# Mutating a nanobody against a Planctomycetia SHSP domain-containing protein

The target was an SHSP domain-containing protein from Planctomycetia: MNALLPHPFARQLDQFFDTLGGLSPQGLSRVARAAVPAVNVWQDTANVYVEAEVPGVPADSIEVSYENGTLTIEATIPEQVKEIKNATFLHRERVSGAVTRSLTINENIDRDQITAESHNGVLLVRLPKHTAAQPRKIAVAPAR

The starting nanobody, numbered sequentially along its chain: EVQLVESGGGLVQAGGSLRLSCVASGIPFDRHSQAWYRQPPGNERDWVATIGRRKIHYADSVKGRFTVSRDNAKNTLYLQMNSLEPEDTATYYCWDVRNQIWGQGTLVTVSS

Computed backbone of the complex, before any changes:
Amino acid sequence: MNALLPHPFARQLDQFFDTLGGLSPQGLSRVARAAVPAVNVWQDTANVYVEAEVPGVPADSIEVSYENGTLTIEATIPEQVKEIKNATFLHRERVSGAVTRSLTINENIDRDQITAESHNGVLLVRLPKHTAAQPRKIAVAPAR
Amino acid sequence: EVQLVESGGGLVQAGGSLRLSCVASGIPFDRHSQAWYRQPPGNERDWVATIGRRKIHYADSVKGRFTVSRDNAKNTLYLQMNSLEPEDTATYYCWDVRNQIWGQGTLVTVSS
């Protein structure tokens, strides 16, 4: 038994799998759509940041929500290929249509201060941590 | 338990119209985006339209002919399909984006 990776990786994998939600349709249970949109997550002392790739998606086509410690990003990716007479796909990997990504944030977040902006096909969500009380310096008046 | 049930499919002549419905149980539709997809016989499932909280999106192949709407009080998603063409023949699926749940599908056949 090896407890060196006690399942932080397993929680990430659970969020990447859509097999539980996609098992009802025949023949679609193997589609690995958990990686769309692709994300990076990082933090500093004040914030958690989530960066998502949303190329070609206008800001009004992105919906971001935070509930019960879970950040959810929904986007509608427009079709990349305009209707062209007699065109057929030879290979089709780029996703279009509705996509979603949910991430569990293991920090205490000040939800009223969450911000999101999209620039050059990248969505950046800033989740401020709810700061615990910091040590205060108490001013001492000189006595003489 | 979340379930999506589509209805309204059938056989229609080219140029005709149909209205599809998708009734949800176990989730309120008004909090999340929903979409219509379709799977033509022998082909992959293709995106048709998405209705979110703020904006509605259509695939180029259906724009101007299809209209998606949602009745939040009835927890029902609609797809009004006009000017149908034989290429619109497919099984149409309702999709809840947040929960990633498909309905069972409803078959639409457009004859020449």

All structures and changes in binding described here were computed, and none was checked by experiment.

## The CDR2 and CDR3 loops

The first step was His57→Gln in the binder's CDR2, and predicted affinity decreased. His57 had rested against target Ser61 and Thr76, whereas the mutant could not be placed reliably. The flat ring may have fitted that surface better than a flexible amide.

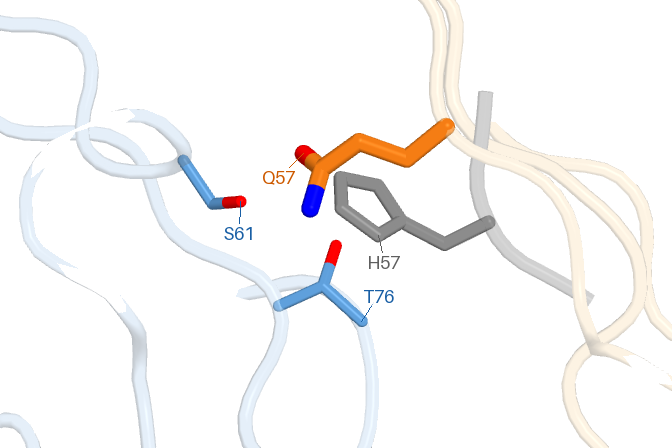
His57→Gln near target Ser61 and Thr76, with the old side chain gray, the new one orange and target residues blue. These views use one predicted model apiece and draw its polar contacts as dashes; the description keeps to bonds found in a majority of the models.

With Gly52→Phe, also in CDR2, computed binding went down sharply. Glycine had only grazed target Glu63, and the mutant had no convincing binding mode. A rigid aromatic ring was probably the wrong shape for the available space.

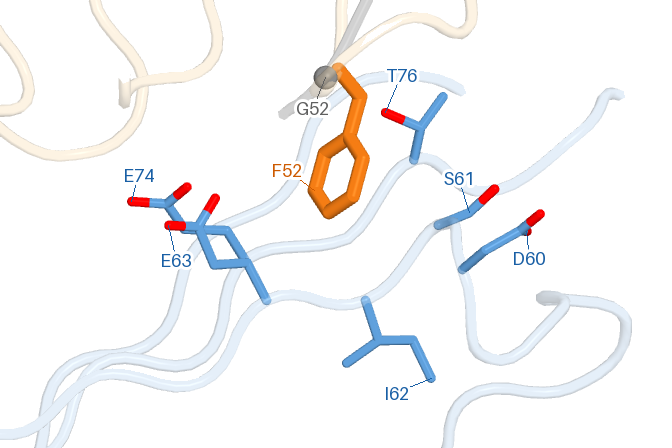
Gly52→Phe with target Asp60 through Glu63, Glu74 and Thr76.

Arg98→Ile in CDR3 lowered predicted affinity. Arginine had lain against target Thr72, and the mutant's placement was uncertain. A branched hydrocarbon plausibly suited this polar, acidic neighborhood less well than a long, positive side chain.

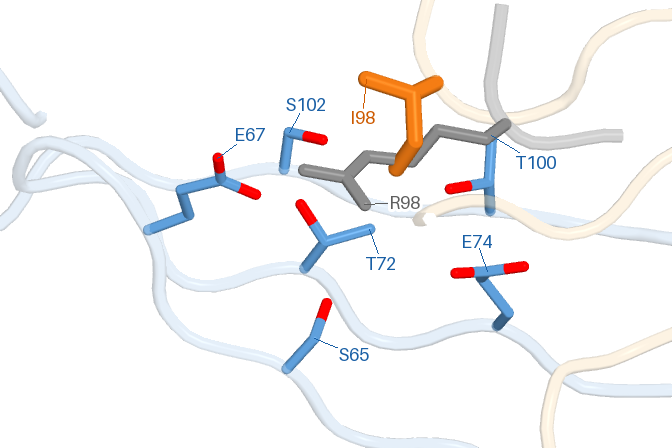
Arg98→Ile near target Glu67, Thr72 and Glu74.

The next step paired His57→Tyr with Val97→Pro in CDR3, and predicted affinity was much lower. His57 had contacted target Ser61 and Thr76, and Val97 target Glu74, Ala98 and Thr100. No dependable complex emerged. Proline may have distorted the backbone, but either mutation could have been responsible.

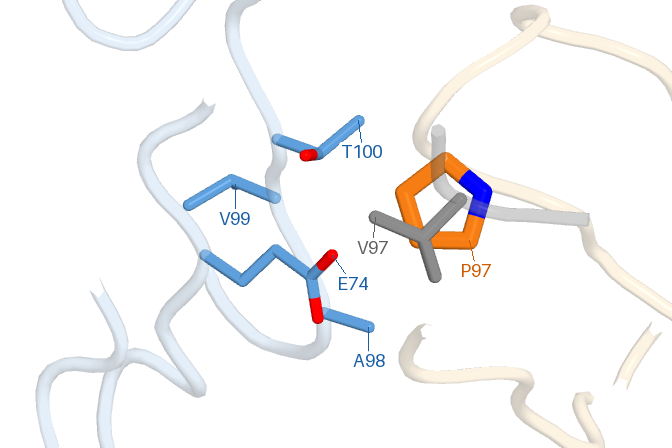
Val97→Pro with target Glu74, Ala98, Val99 and Thr100.

Gly52→Met increased predicted affinity and gave the best design so far. Where glycine had hardly reached the target, methionine lay across its Ser61, Glu63, Glu74 and Ala75, probably bending into a space that phenylalanine could not fit. Elsewhere, binder Arg98 gained a salt bridge to target Glu74, while binder Val97 lost contact with that glutamate and Arg54 lost its hydrogen bond to the target's Ala59 backbone.

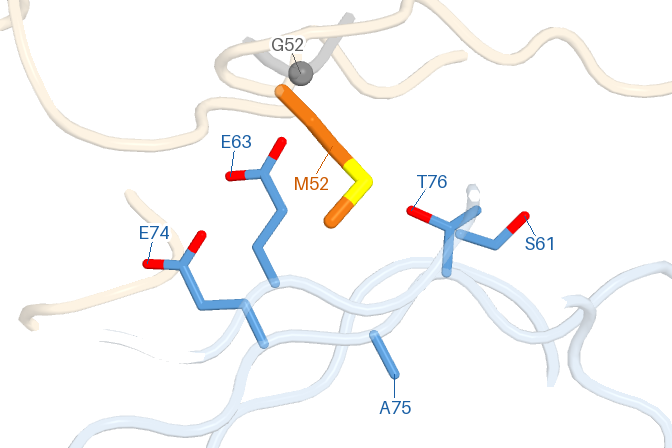
Gly52→Met with target Ser61, Glu63, Glu74, Ala75 and Thr76.

On that new background, Met52→Asn was expected to hurt. The shorter, polar residue retained only the contact with target Glu63, suggesting that methionine's reach and nonpolar surface mattered. Binder Arg54 also lost a backbone hydrogen bond to Glu63, and binder Lys55 came away from target Asp60.

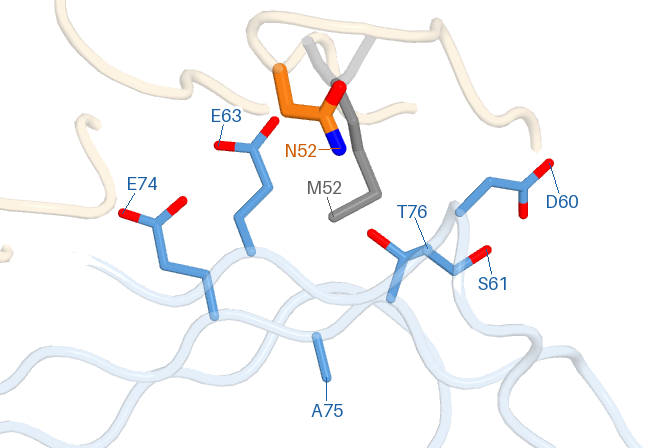
Met52→Asn near target Ser61, Glu63, Glu74 and Ala75.

## Around target Glu74, Glu79 and Ala98

Ser33→Gly in CDR1 caused a large drop in predicted affinity. Serine had hydrogen-bonded to target Glu74, and without it the binder found no well-defined position. The hydroxyl likely anchored the loop to that carboxylate, though glycine's flexibility could also have contributed.

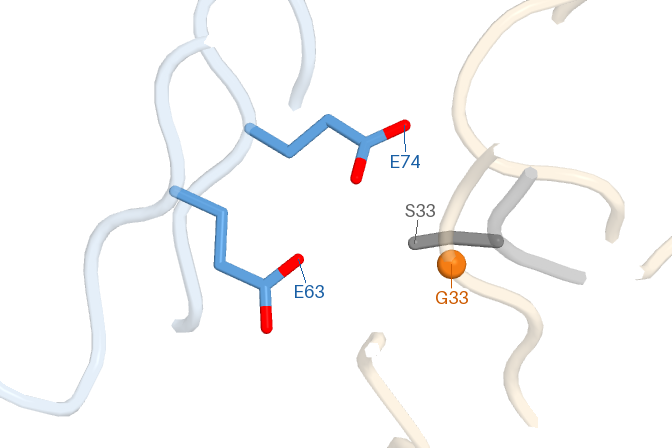
Ser33→Gly with target Glu63 and Glu74.

After Thr50→Val in CDR2, computed binding went up, and the mutation was kept alongside Met52. Threonine had only brushed target Thr76 and Ala98, while valine settled against both. Exchanging a hydroxyl for a methyl presumably suited the methyl groups of this patch. Binder Arg31 also gained a salt bridge to target Glu67, and framework Trp47 gained packing and a hydrogen bond with target Ser96.

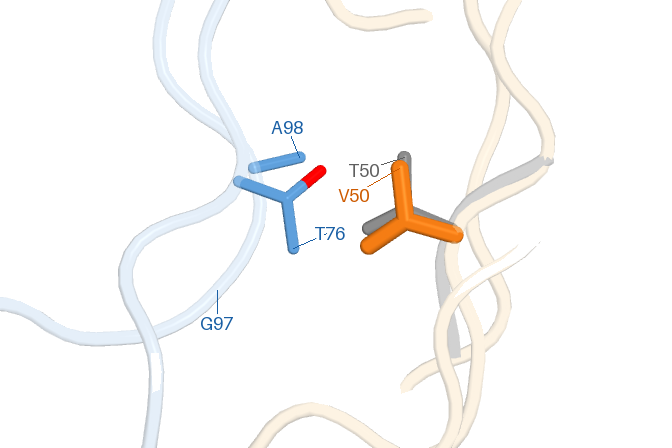
Thr50→Val with target Thr76, Gly97 and Ala98.

His32→Tyr in CDR1 left predicted affinity about the same and was not kept. Histidine had skimmed target Glu74, and tyrosine made similarly marginal contact with Glu67 and Glu74. The binder shifted, but the larger ring apparently found little to hold.

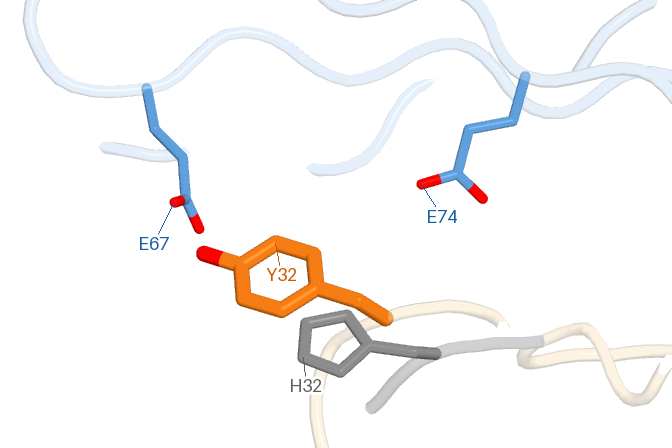
His32→Tyr with target Glu67 and Glu74.

Ala59→Pro, at the end of CDR2, made no clear difference to computed binding, so the best design so far stood. Proline turned a glancing contact with target Glu79 into closer packing, which seemingly was worth little by itself.

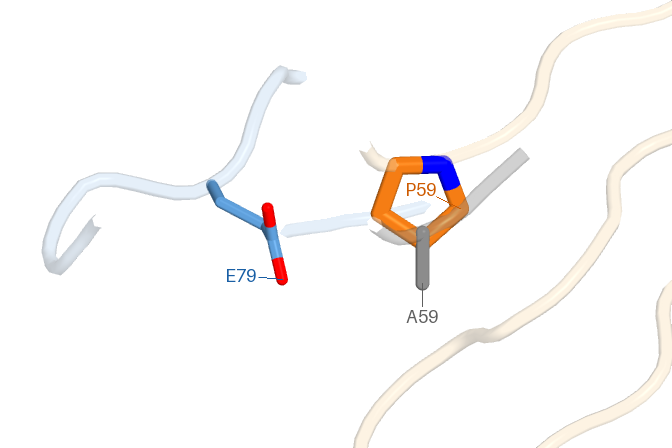
Ala59→Pro beside target Glu79.

With Ala35→Gly in CDR1, predicted affinity was lower. Alanine had lightly touched target Ala98; glycine made no lasting contact, and the binder moved. So faint a contact hardly explained the loss, and the methyl may instead have supported the nanobody's own structure.

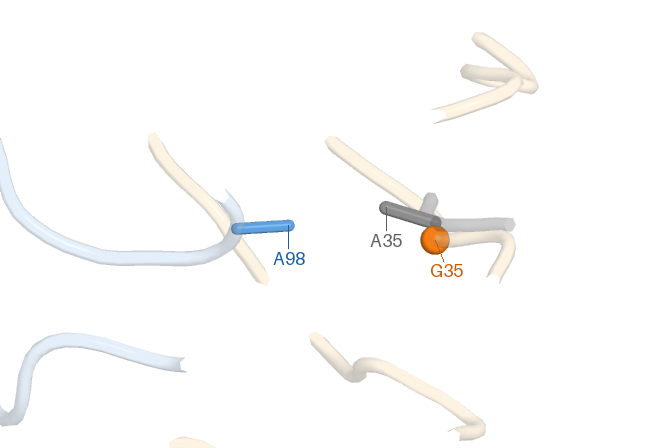
Ala35→Gly beside target Ala98.

Val50→Ile left computed binding essentially level, and valine stayed. Isoleucine kept the contacts with target Thr76 and Ala98 and added Gly97, but the binder shifted and its Trp47 lost contact with Thr76. The gain and loss may have cancelled.

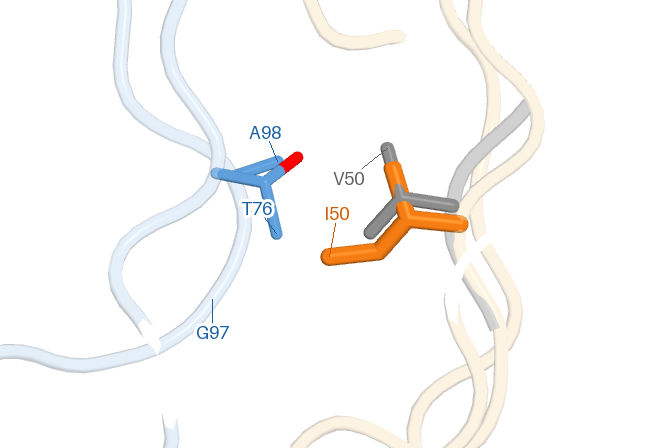
Val50→Ile with target Thr76, Gly97 and Ala98.

## CDR2, CDR3 and the target strand at Thr100

His57→Leu came together with Gln100→Phe in CDR3, and predicted affinity decreased steeply. His57 had sat against target Ser61 and Thr76, while Gln100 had scarcely reached target Ala34 and Thr100. The mutant gave no trustworthy complex. Losing histidine was a reasonable suspect, given the first step, but the two effects could not be separated.

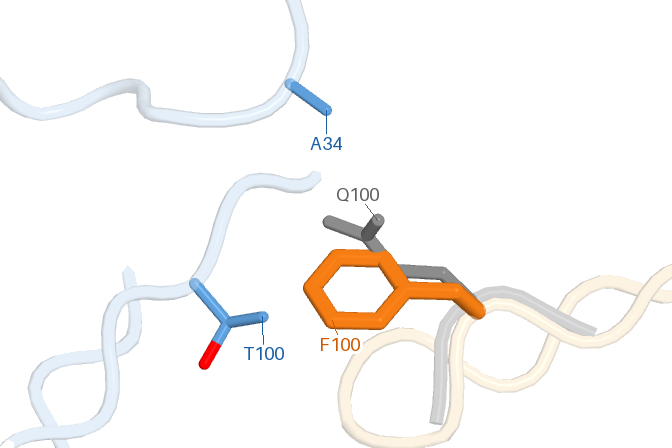
Gln100→Phe, laid onto the earlier design's pose, with target Ala34 and Thr100.

Combining Ala59→Pro with Val97→Ser raised predicted affinity, and both entered the best design so far. Valine had simply packed against target Ala98 and Thr100. Serine still touched Ala98, but also hydrogen-bonded to the backbone of both residues and to the Thr100 side chain. Pro59 again moved into closer contact with target Glu79. Since proline alone had been neutral, serine probably drove the gain by satisfying polar groups along the strand, although it was never tried alone.

The binder also repositioned. Its Tyr37 and Asp46 gained hydrogen bonds to target Ser96, and its Trp47 traded a hydrogen bond to Ser96 for one to the target's Ile77 backbone. Binder Asp60 lost a backbone hydrogen bond to target Glu79 but escaped that residue's like charge.

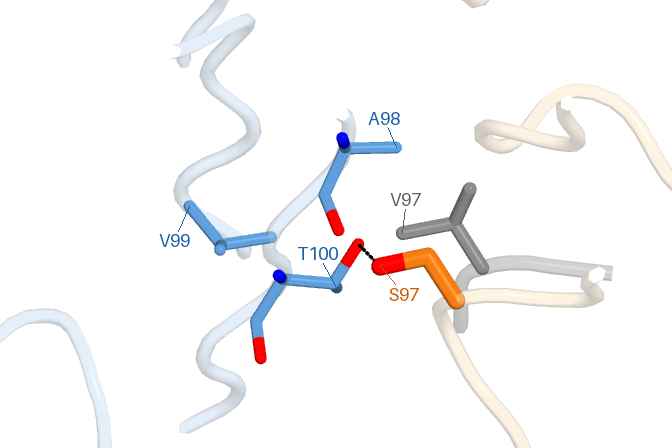
Val97→Ser with target Ala98, Val99 and Thr100.

## CDR1, CDR2 and the target's glutamates

Arg31→Tyr in CDR1 had little effect on predicted affinity and was not carried forward. The salt bridge to target Glu67 disappeared, tyrosine found no steady partner, and binder Arg53 lost a hydrogen bond to target Ser65. The contacts did not explain why this cost so little, although salt bridges exposed to water are often weak.

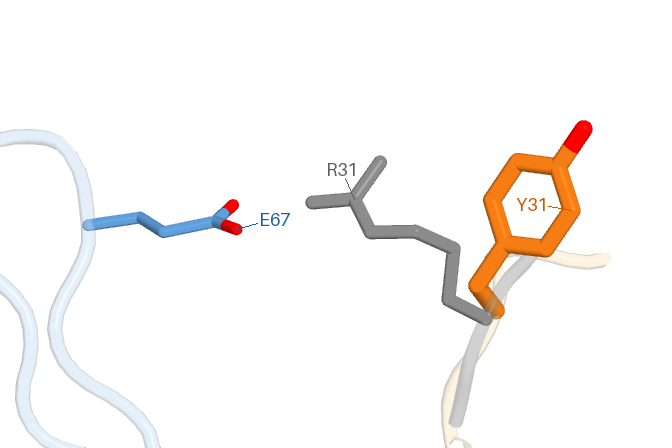
Arg31→Tyr beside target Glu67.

When Ser33→Arg was paired with His57→Gln, computed binding went far down. Ser33 had bonded to target Glu74 through both backbone and side chain, and His57 had leaned on target Ser61 and Thr76. The mutant could not be positioned with confidence. Gln57 had already been unfavorable in the starting design, and arginine may have been too bulky despite its complementary charge, but its share was unknown.

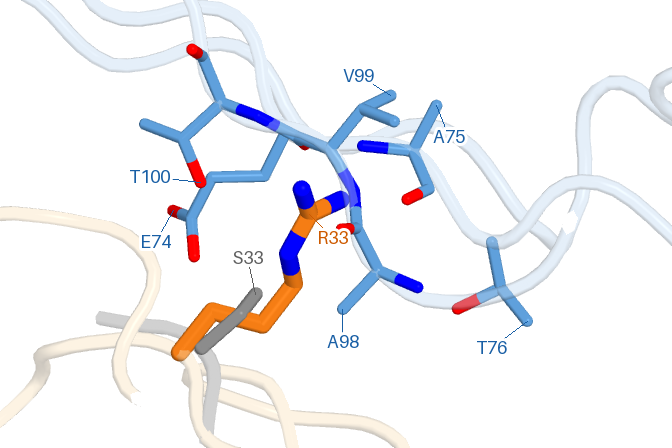
Ser33→Arg, laid onto the earlier design's pose, with target Glu74 through Thr76 and Ala98 through Thr100.

## The whole interface

The best design overall carried Thr50→Val, Gly52→Met, Ala59→Pro and Val97→Ser. Its predicted affinity was far higher than that of the starting nanobody, and its interface was modelled with confidence.

Its sequence: EVQLVESGGGLVQAGGSLRLSCVASGIPFDRHSQAWYRQPPGNERDWVAVIMRRKIHYPDSVKGRFTVSRDNAKNTLYLQMNSLEPEDTATYYCWDSRNQIWGQGTLVTVSS

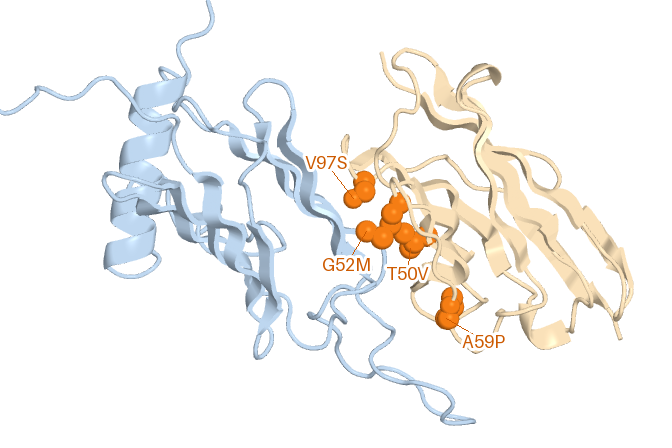
The final complex, with the target pale blue, the binder pale orange and the side chains that differ from the start as orange spheres.

The predictions favored a binder that combined close packing with hydrogen bonds along the target's strands. That meant a long, flexible, nonpolar methionine at binder position 52, between target Glu63 and Glu74, and valine or isoleucine at position 50, against target Thr76 and Ala98. Small hydroxyl side chains were favored at position 33, facing target Glu74, and probably at position 97, facing target Ala98 and Thr100. Binder His57, Ala35 and Arg98 were best left in place, while framework Tyr37, Asp46 and Trp47 and CDR2 Arg53 through Lys55 supplied contacts that no mutation tested directly. Positions 31, 32 and 59 tolerated the replacements tried.

The predictions disfavored phenylalanine or a short amide at position 52, glycine at 33 or 35, glutamine at 57 and isoleucine at 98. Arg33, Pro97 and Phe100 also called for caution, though each appeared only alongside a replacement of His57.